Researcher: The binder covers a face of its target made of exposed strands and the helices beside them. The target is dihydropteroate synthase from an unclassified Methanothrix, possibly just one domain, and the binder is a 73-residue miniprotein.

Target sequence: MGVGEGGSRALGGKGSFRTLAVRGLTSMEAIVIKQEMLARGGDAAIPMGALRCDPGEMEILILGTLTQIQGLIKNLMGQPFQLPAVARAIGEALERLEDPKRYW

Starting binder: SRPFEVREIPDALLDEFFGRFLNDGLPIRYRVPREAAAAKVALLESGGKYEVTVTPDDDDEDFDVIEVRFRRQ

Predicted structure:
Amino acid sequence: MGVGEGGSRALGGKGSFRTLAVRGLTSMEAIVIKQEMLARGGDAAIPMGALRCDPGEMEILILGTLTQIQGLIKNLMGQPFQLPAVARAIGEALERLEDPKRYW
Amino acid sequence: SRPFEVREIPDALLDEFFGRFLNDGLPIRYRVPREAAAAKVALLESGGKYEVTVTPDDDDEDFDVIEVRFRRQ
């Protein structure tokens, strides 16, 4: 319901924009997430090690509106590696932020 | 599958987190609601580490685009 991409998001300002840290990612997962966020008008801050394809796990910062991050989640469900599991983790975190009392 | 930890970063900690990720001279650019842009710029500039620019979002008049990079010498 609602206007989709229009003015009601603006009225909910702080509630519509999210800055999420995600840990446990490989370099390739970080790069995929950054590229998908950029394509949607947001961004992801990734460590230099991801750009060098360093081994091991790393943390990134996802920067975007709720709509952009929801689109990321949908896209990641069809991606390789463990990106579907990452998408589920992001989705669960967004649900807790939106209504923490509802998730008992 | 591997454990993934996801948490929201409050605005007060953005200064610390951006410093970890502005690694290759590339800026970070993101959209914020227009009414919140001035407060976010002030927060990010308060530590003296970052140069921040704000432009209107060409695709959505209710948003501004904030660009953050390390302040140059």

Modeller: All structures and outcomes here are computed, and none is confirmed by experiment. The binder's first strand pairs with the target's strand from Thr19 to Arg23, and its first helix lies across target Ala45 and Leu61.

Researcher: Binder Ile9 touches target Thr19, Ala21 and Leu61, and binder Arg31 hydrogen-bonds to target Gly41. How does I9M+R31K alter recognition?

Modeller: Predicted recognition is essentially unchanged, so the parent sequence stays. Met9 loses Ala21 and Lys31 loses the hydrogen bond, but the backbone pairing with Thr19 survives.

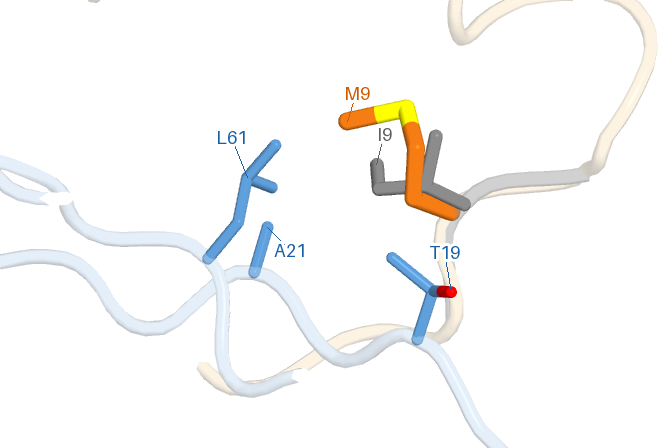
I9M beside target Thr19, Ala21 and Leu61, with the old side chain gray, the new one orange and target residues blue. Each close-up shows one of several predicted models, with close polar atoms joined by dashes; some don't hold up in repeat predictions, and the text doesn't count them.

Researcher: Binder Glu8 rests on target Leu20 and Leu97, and binder Phe17 on target Leu61. Can E8L+F17K be regarded as beneficial?

Modeller: Yes, it is predicted to be, and both mutations enter the parent sequence. Leu8 puts a nonpolar side chain against those leucines and reaches target Arg18. Lys17 keeps Leu61 and forms a salt bridge with target Glu59, despite target Arg23 nearby. Either could explain the gain.

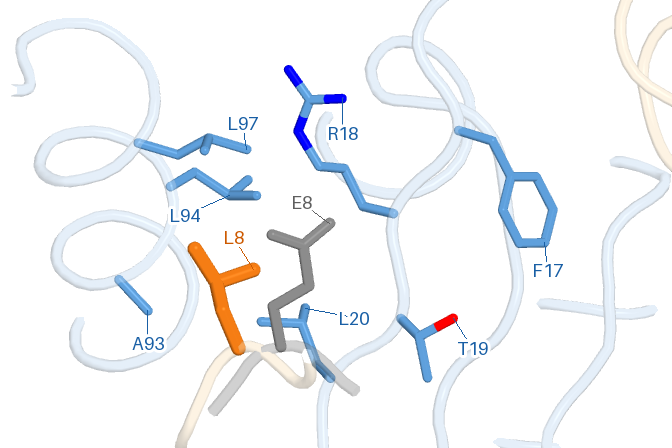
E8L among target Arg18, Leu20 and Leu97.

Researcher: Binder Leu14, in the first helix, touches target Thr19. Does L14F help or hurt?

Modeller: It hurts badly in the prediction, which no longer places the binder reliably. The ring may be too bulky for that space.

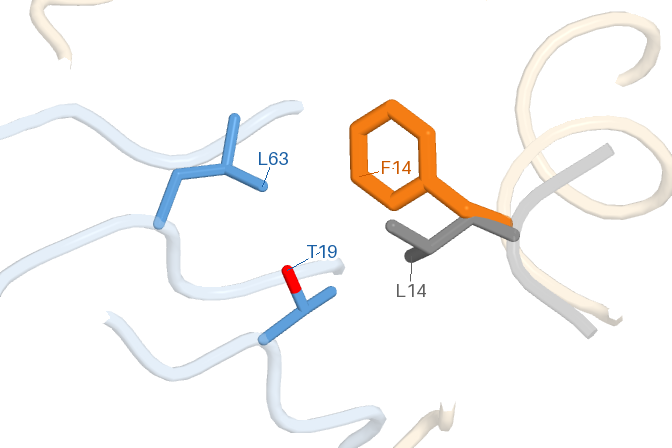
L14F with target Thr19 and Leu63.

Researcher: Binder Pro3 grazes target Gly24, Glu5 has a backbone bond and salt bridge to target Arg23, and Asp24 touches target Pro47. Rate P3H+E5P+D24P.

Modeller: Harmful, most likely. His3 and Pro24 make only faint contact, and Pro5 keeps a backbone bond but no salt bridge. Prolines may strain the strand and helix, though no mutation is tested separately.

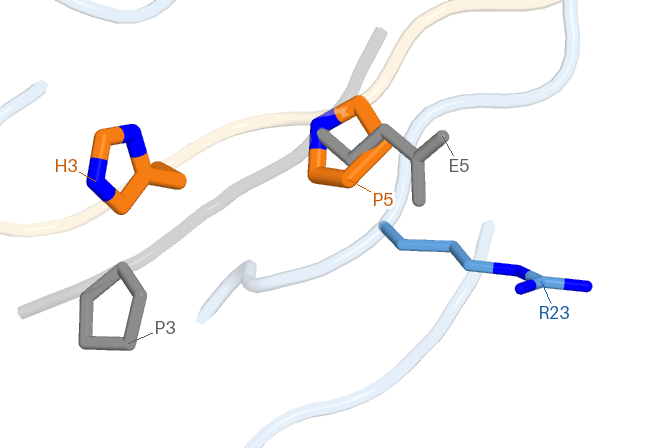
E5P and P3H with target Arg23.

Researcher: Binder Arg31 now simply rests against target Gly41. Would ordering R31K alone give me a better binder?

Modeller: No, a worse one is predicted. Lys31 finds no steady partner, and binder Leu26 loses target Pro47. This mutation was part of a neutral pair earlier, so its effect may depend on the surrounding sequence.

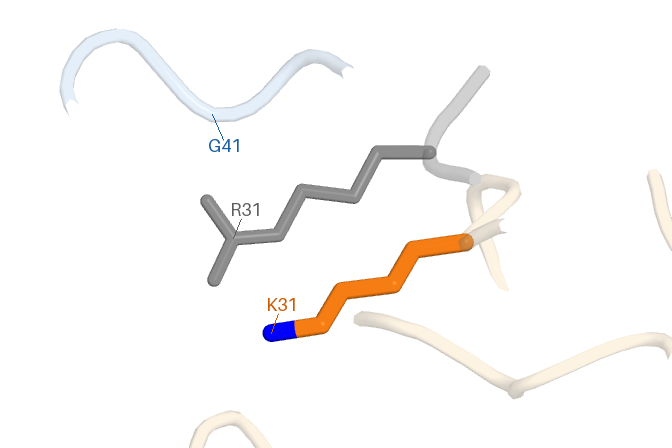
R31K with target Gly41.

Researcher: Binder Phe4 lies on target Gln82, Ala85, Val86 and Ala89, and binder Asp62 forms a salt bridge with target Lys14. How does F4Q+D62K alter recognition?

Modeller: Predicted recognition worsens sharply. Gln4 hydrogen-bonds to Gln82 but gives up both alanines, and Lys62 loses the salt bridge. Reduced nonpolar cover and the charge reversal are both plausible causes.

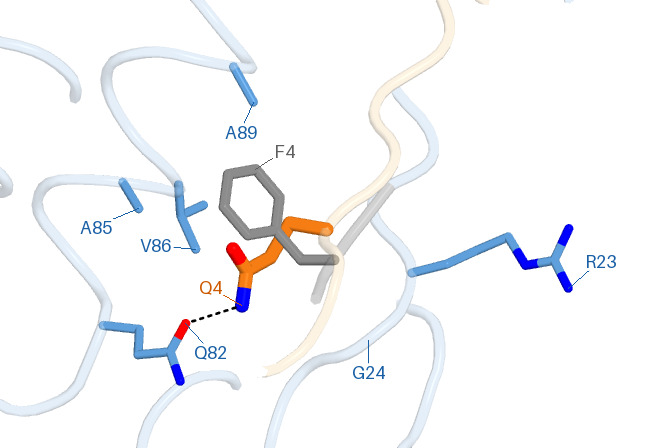
F4Q with target Gln82, Ala85, Val86 and Ala89.

Researcher: Binder Lys17 pairs with target Glu59, Phe21 spans target Ala45 to Pro47 and Glu59 to Leu61, and Ile28 brushes target Ala45. Is K17M+F21V+I28L beneficial?

Modeller: No, it is predicted to be detrimental. Met17 loses the salt bridge, Val21 reaches only Ala45 and Leu61, Leu28 settles on Ala45, and the binder shifts. Valine probably covers too little, though the blame may be shared.

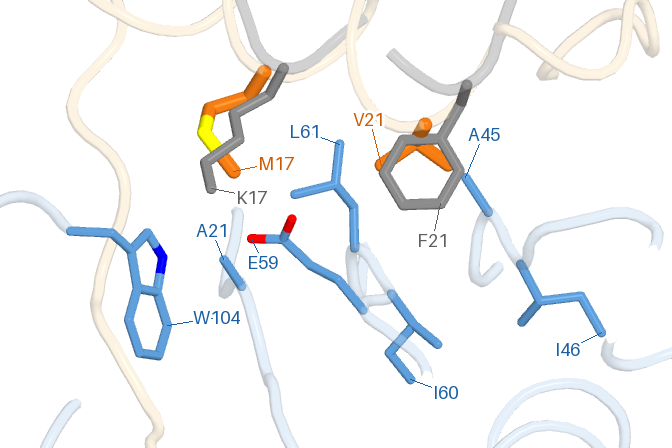
F21V and K17M with target Ala45, Ile46, Glu59, Ile60 and Leu61.

Researcher: Binder Ile9 lies along target Thr19 to Ala21, and binder Asp24 touches target Pro47. Does I9T+D24Y help or hurt?

Modeller: It is predicted to hurt a great deal. Thr9 keeps the same partners, while Tyr24 only skims target Met48 and Leu51, and binder Leu26 loses Pro47. A more polar position 9 or a disturbed helix end could be responsible.

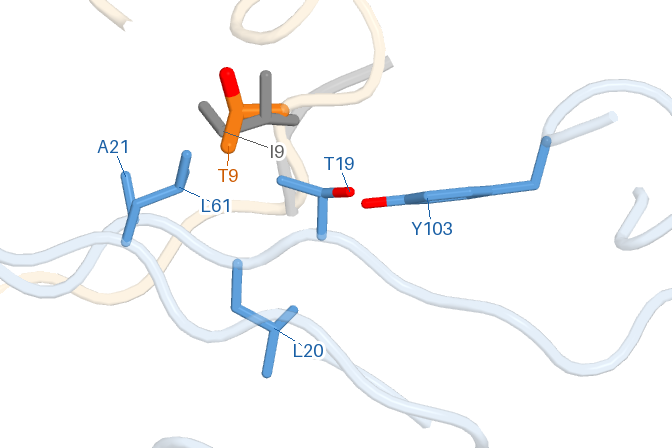
I9T with target Thr19, Leu20 and Ala21.

Researcher: Binder Val6 touches target Val22, Ala89 and Ile90, Phe21 covers the patch around target Ala45, and Arg29 grazes target Asp43. Rate V6A+F21L+R29Q.

Modeller: Harmful, going by the prediction. Ala6 loses Val22, Leu21 loses target Ile46, Glu59 and Ile60, and Gln29 stays marginal. New contacts with target Trp104 apparently cannot offset the thinner packing.

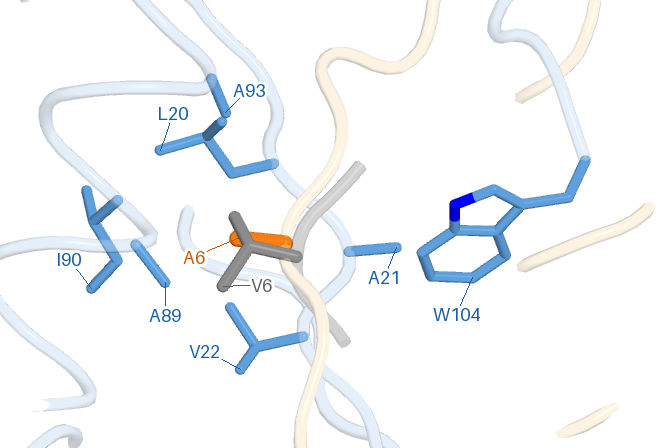
V6A with target Val22, Ala89 and Ile90.

Researcher: Binder Ala36, in the second helix, has no steady target contact. Would ordering A36L give me a better binder?

Modeller: Yes, a better one is predicted, and it becomes the parent sequence. Leu36 only brushes target Phe17. It may extend the nonpolar edge of the interface, but so faint a contact explains little.

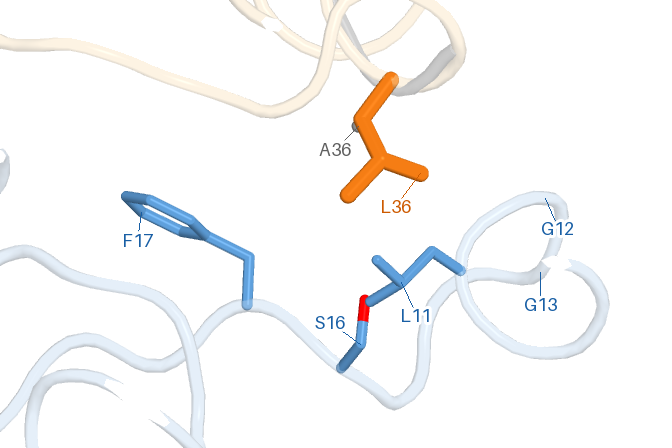
A36L with target Leu11, Gly12, Gly13, Ser16 and Phe17.

Researcher: Binder Arg7 pairs its backbone with target Ala21 and touches target Trp104, while binder Ile28 grazes target Ala45. How does R7K+I28S alter recognition?

Modeller: Modelled recognition becomes much worse. Lys7 keeps only the backbone bond, Ser28 has no steady contact, and binder Phe18 loses target Leu61. Ile28 might support the helix from within the binder, but the two effects cannot be separated.

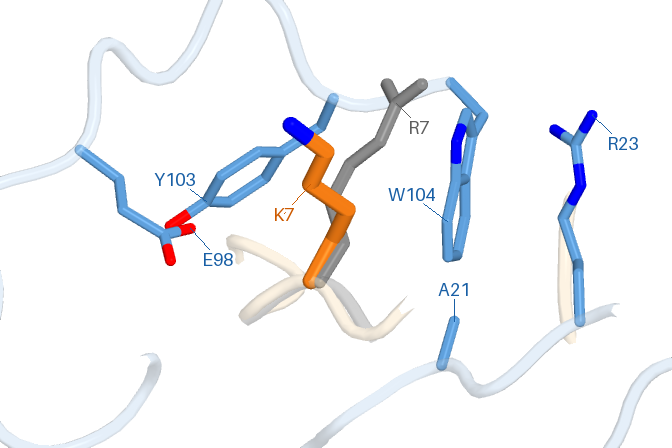
R7K with target Ala21, Arg23 and Trp104.

Researcher: Binder Glu5 contacts target Arg23 and Trp104, and Phe21 covers target Ala45, Ile46 and Glu59 to Leu61. Can E5D+F21I be regarded as beneficial?

Modeller: No, the prediction is unfavorable. Asp5 retains only its backbone bond to Arg23, and Ile21 loses Glu59. Shorter reach at either position could account for it.

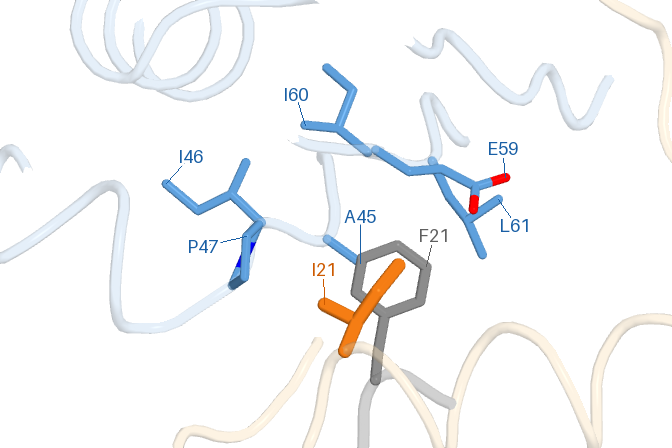
F21I with target Ala45, Ile46, Glu59, Ile60 and Leu61.

Researcher: Binder Asn23 has no steady contact, Arg31 touches target Gly41, and Val32 touches target Phe17. Does N23A+R31G+V32I help or hurt?

Modeller: It is predicted to help, and all three join the parent sequence. Ala23 remains out of contact, Gly31 lightly meets Phe17 and Gly41, and Ile32 stays on Phe17. Alanine may steady the helix, or isoleucine fit more snugly. The gain comes without Arg31 or binder Glu5's salt bridge, so neither seems essential.

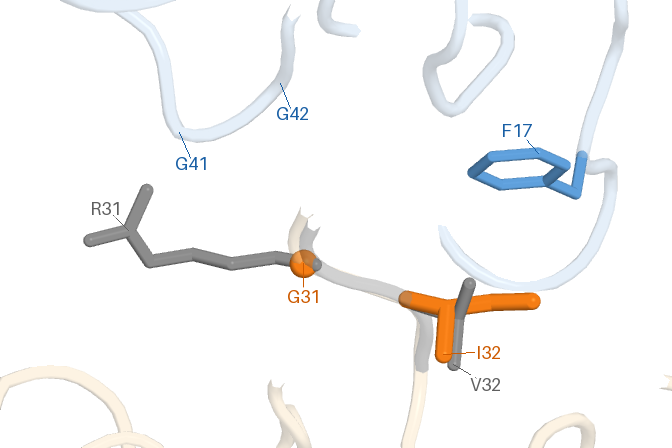
R31G and V32I with target Phe17, Gly41 and Gly42.

Researcher: Binder Phe21 still covers its patch, and Ile28 grazes target Ala45 and Leu63. Rate F21N+I28L.

Modeller: Very harmful, most likely. No dependable binding arrangement emerges. A small polar amide probably suits that largely nonpolar patch poorly, though Leu28 may contribute.

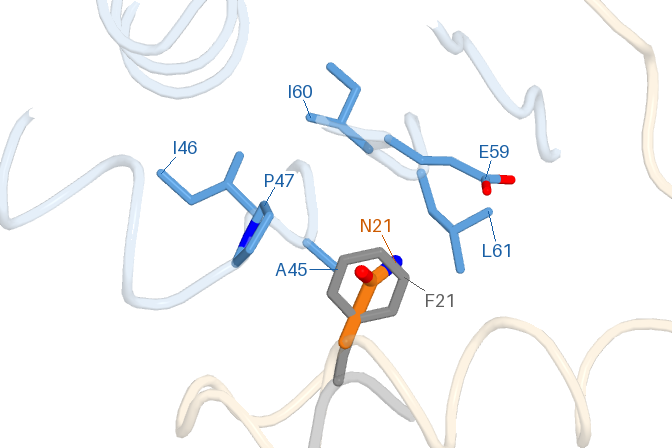
F21N with target Ala45, Ile46, Glu59, Ile60 and Leu61.

Researcher: Binder Phe18 lies on target Leu61 and Leu63, a helical turn from Phe21, which shares Leu61. Would ordering F18V+F21N give me a better binder?

Modeller: No, a far worse one is expected, and its position on the target is uncertain. Removing both rings presumably strips the helix of much of its nonpolar face.

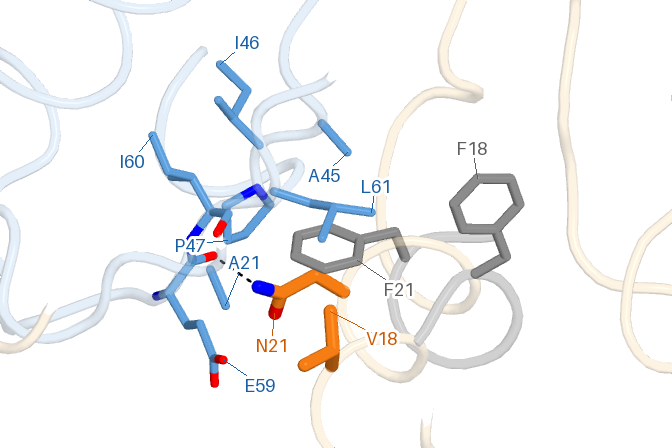
F21N and F18V with target Ala45, Ile46, Ile60 and Leu61.

Researcher: Binder Leu22 makes no steady target contact. How does L22M alter recognition?

Modeller: Predicted recognition drops steeply. Met22 has no steady contact either, and binder Leu26 loses target Pro47. The contacts hardly explain so large an effect, but Leu22 may help position the helix and following loop.

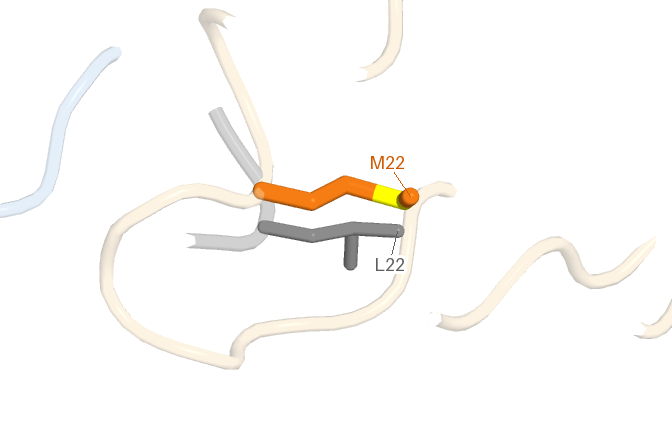
L22M, with no target residue close enough to draw.

Researcher: Binder Phe4 rests on target Gly24, Ala85, Val86 and Ala89, and Ile28 is near target Ala45. Is F4Y+I28L beneficial?

Modeller: No, it is strongly detrimental in the prediction. Tyr4 hydrogen-bonds to target Glu29 and Gln82 but leaves both alanines, and Leu28 rests on Ala45. The hydroxyl may draw the ring off its nonpolar seat, though Leu28 remains a suspect too.

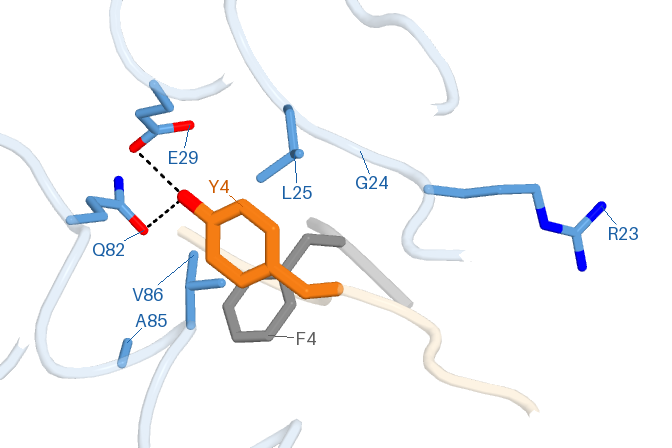
F4Y with target Gly24, Leu25, Glu29, Gln82 and Val86.

Researcher: Binder Phe4 sits by target Val86 and Phe21 by target Leu61. Does F4Y+F21N help or hurt?

Modeller: It is predicted to hurt severely, leaving no trustworthy placement. Every design with Asn21 behaves this way, which points to that mutation, although it never appears alone.

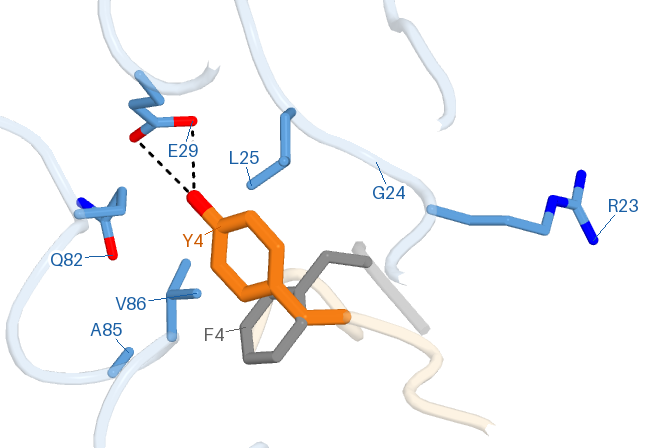
F4Y with target Gly24, Glu29, Gln82, Ala85 and Val86.

Researcher: Which design comes out best overall?

Modeller: The parent sequence from round 13, carrying E8L+F17K+N23A+R31G+V32I+A36L. It is predicted to be far better than the start, with a confidently modelled interface.

Final binder: SRPFEVRLIPDALLDEKFGRFLADGLPIRYGIPRELAAAKVALLESGGKYEVTVTPDDDDEDFDVIEVRFRRQ

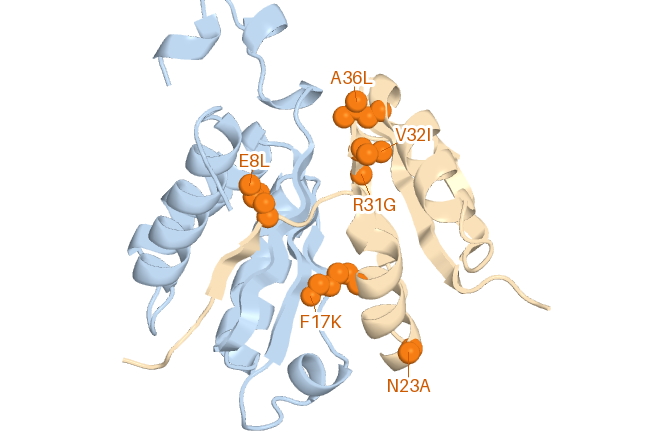
The final complex, with the target pale blue, the binder pale orange and side chains that differ from the start as orange spheres.

Researcher: What does this target want from a binder?

Modeller: The predictions favor a strand whose backbone pairs with target Thr19, Ala21 and Arg23 through binder positions 9, 7 and 5. They favor nonpolar side chains along it: Phe4 on target Ala85, Val86 and Ala89, Val6 on Val22 and Ile90, and Leu8 on Leu20 and Leu97.

On the binder's helix, they favor Leu14 against target Thr19 and aromatic Phe18 and Phe21 over the patch around target Leu61. At the edges, binder Lys17 and Arg20 pair with target Glu59, Arg2 with Glu29, and Asp62 with Lys14, while binder Ile32 and, more faintly, Leu36 meet target Phe17.

They disfavor a ring at binder position 14 and methionine at 22. With less certainty, because the mutations came in combinations, they also disfavor polar groups at 4, smaller or polar residues at 21, replacing Ile28, and prolines in the pairing strand or helix.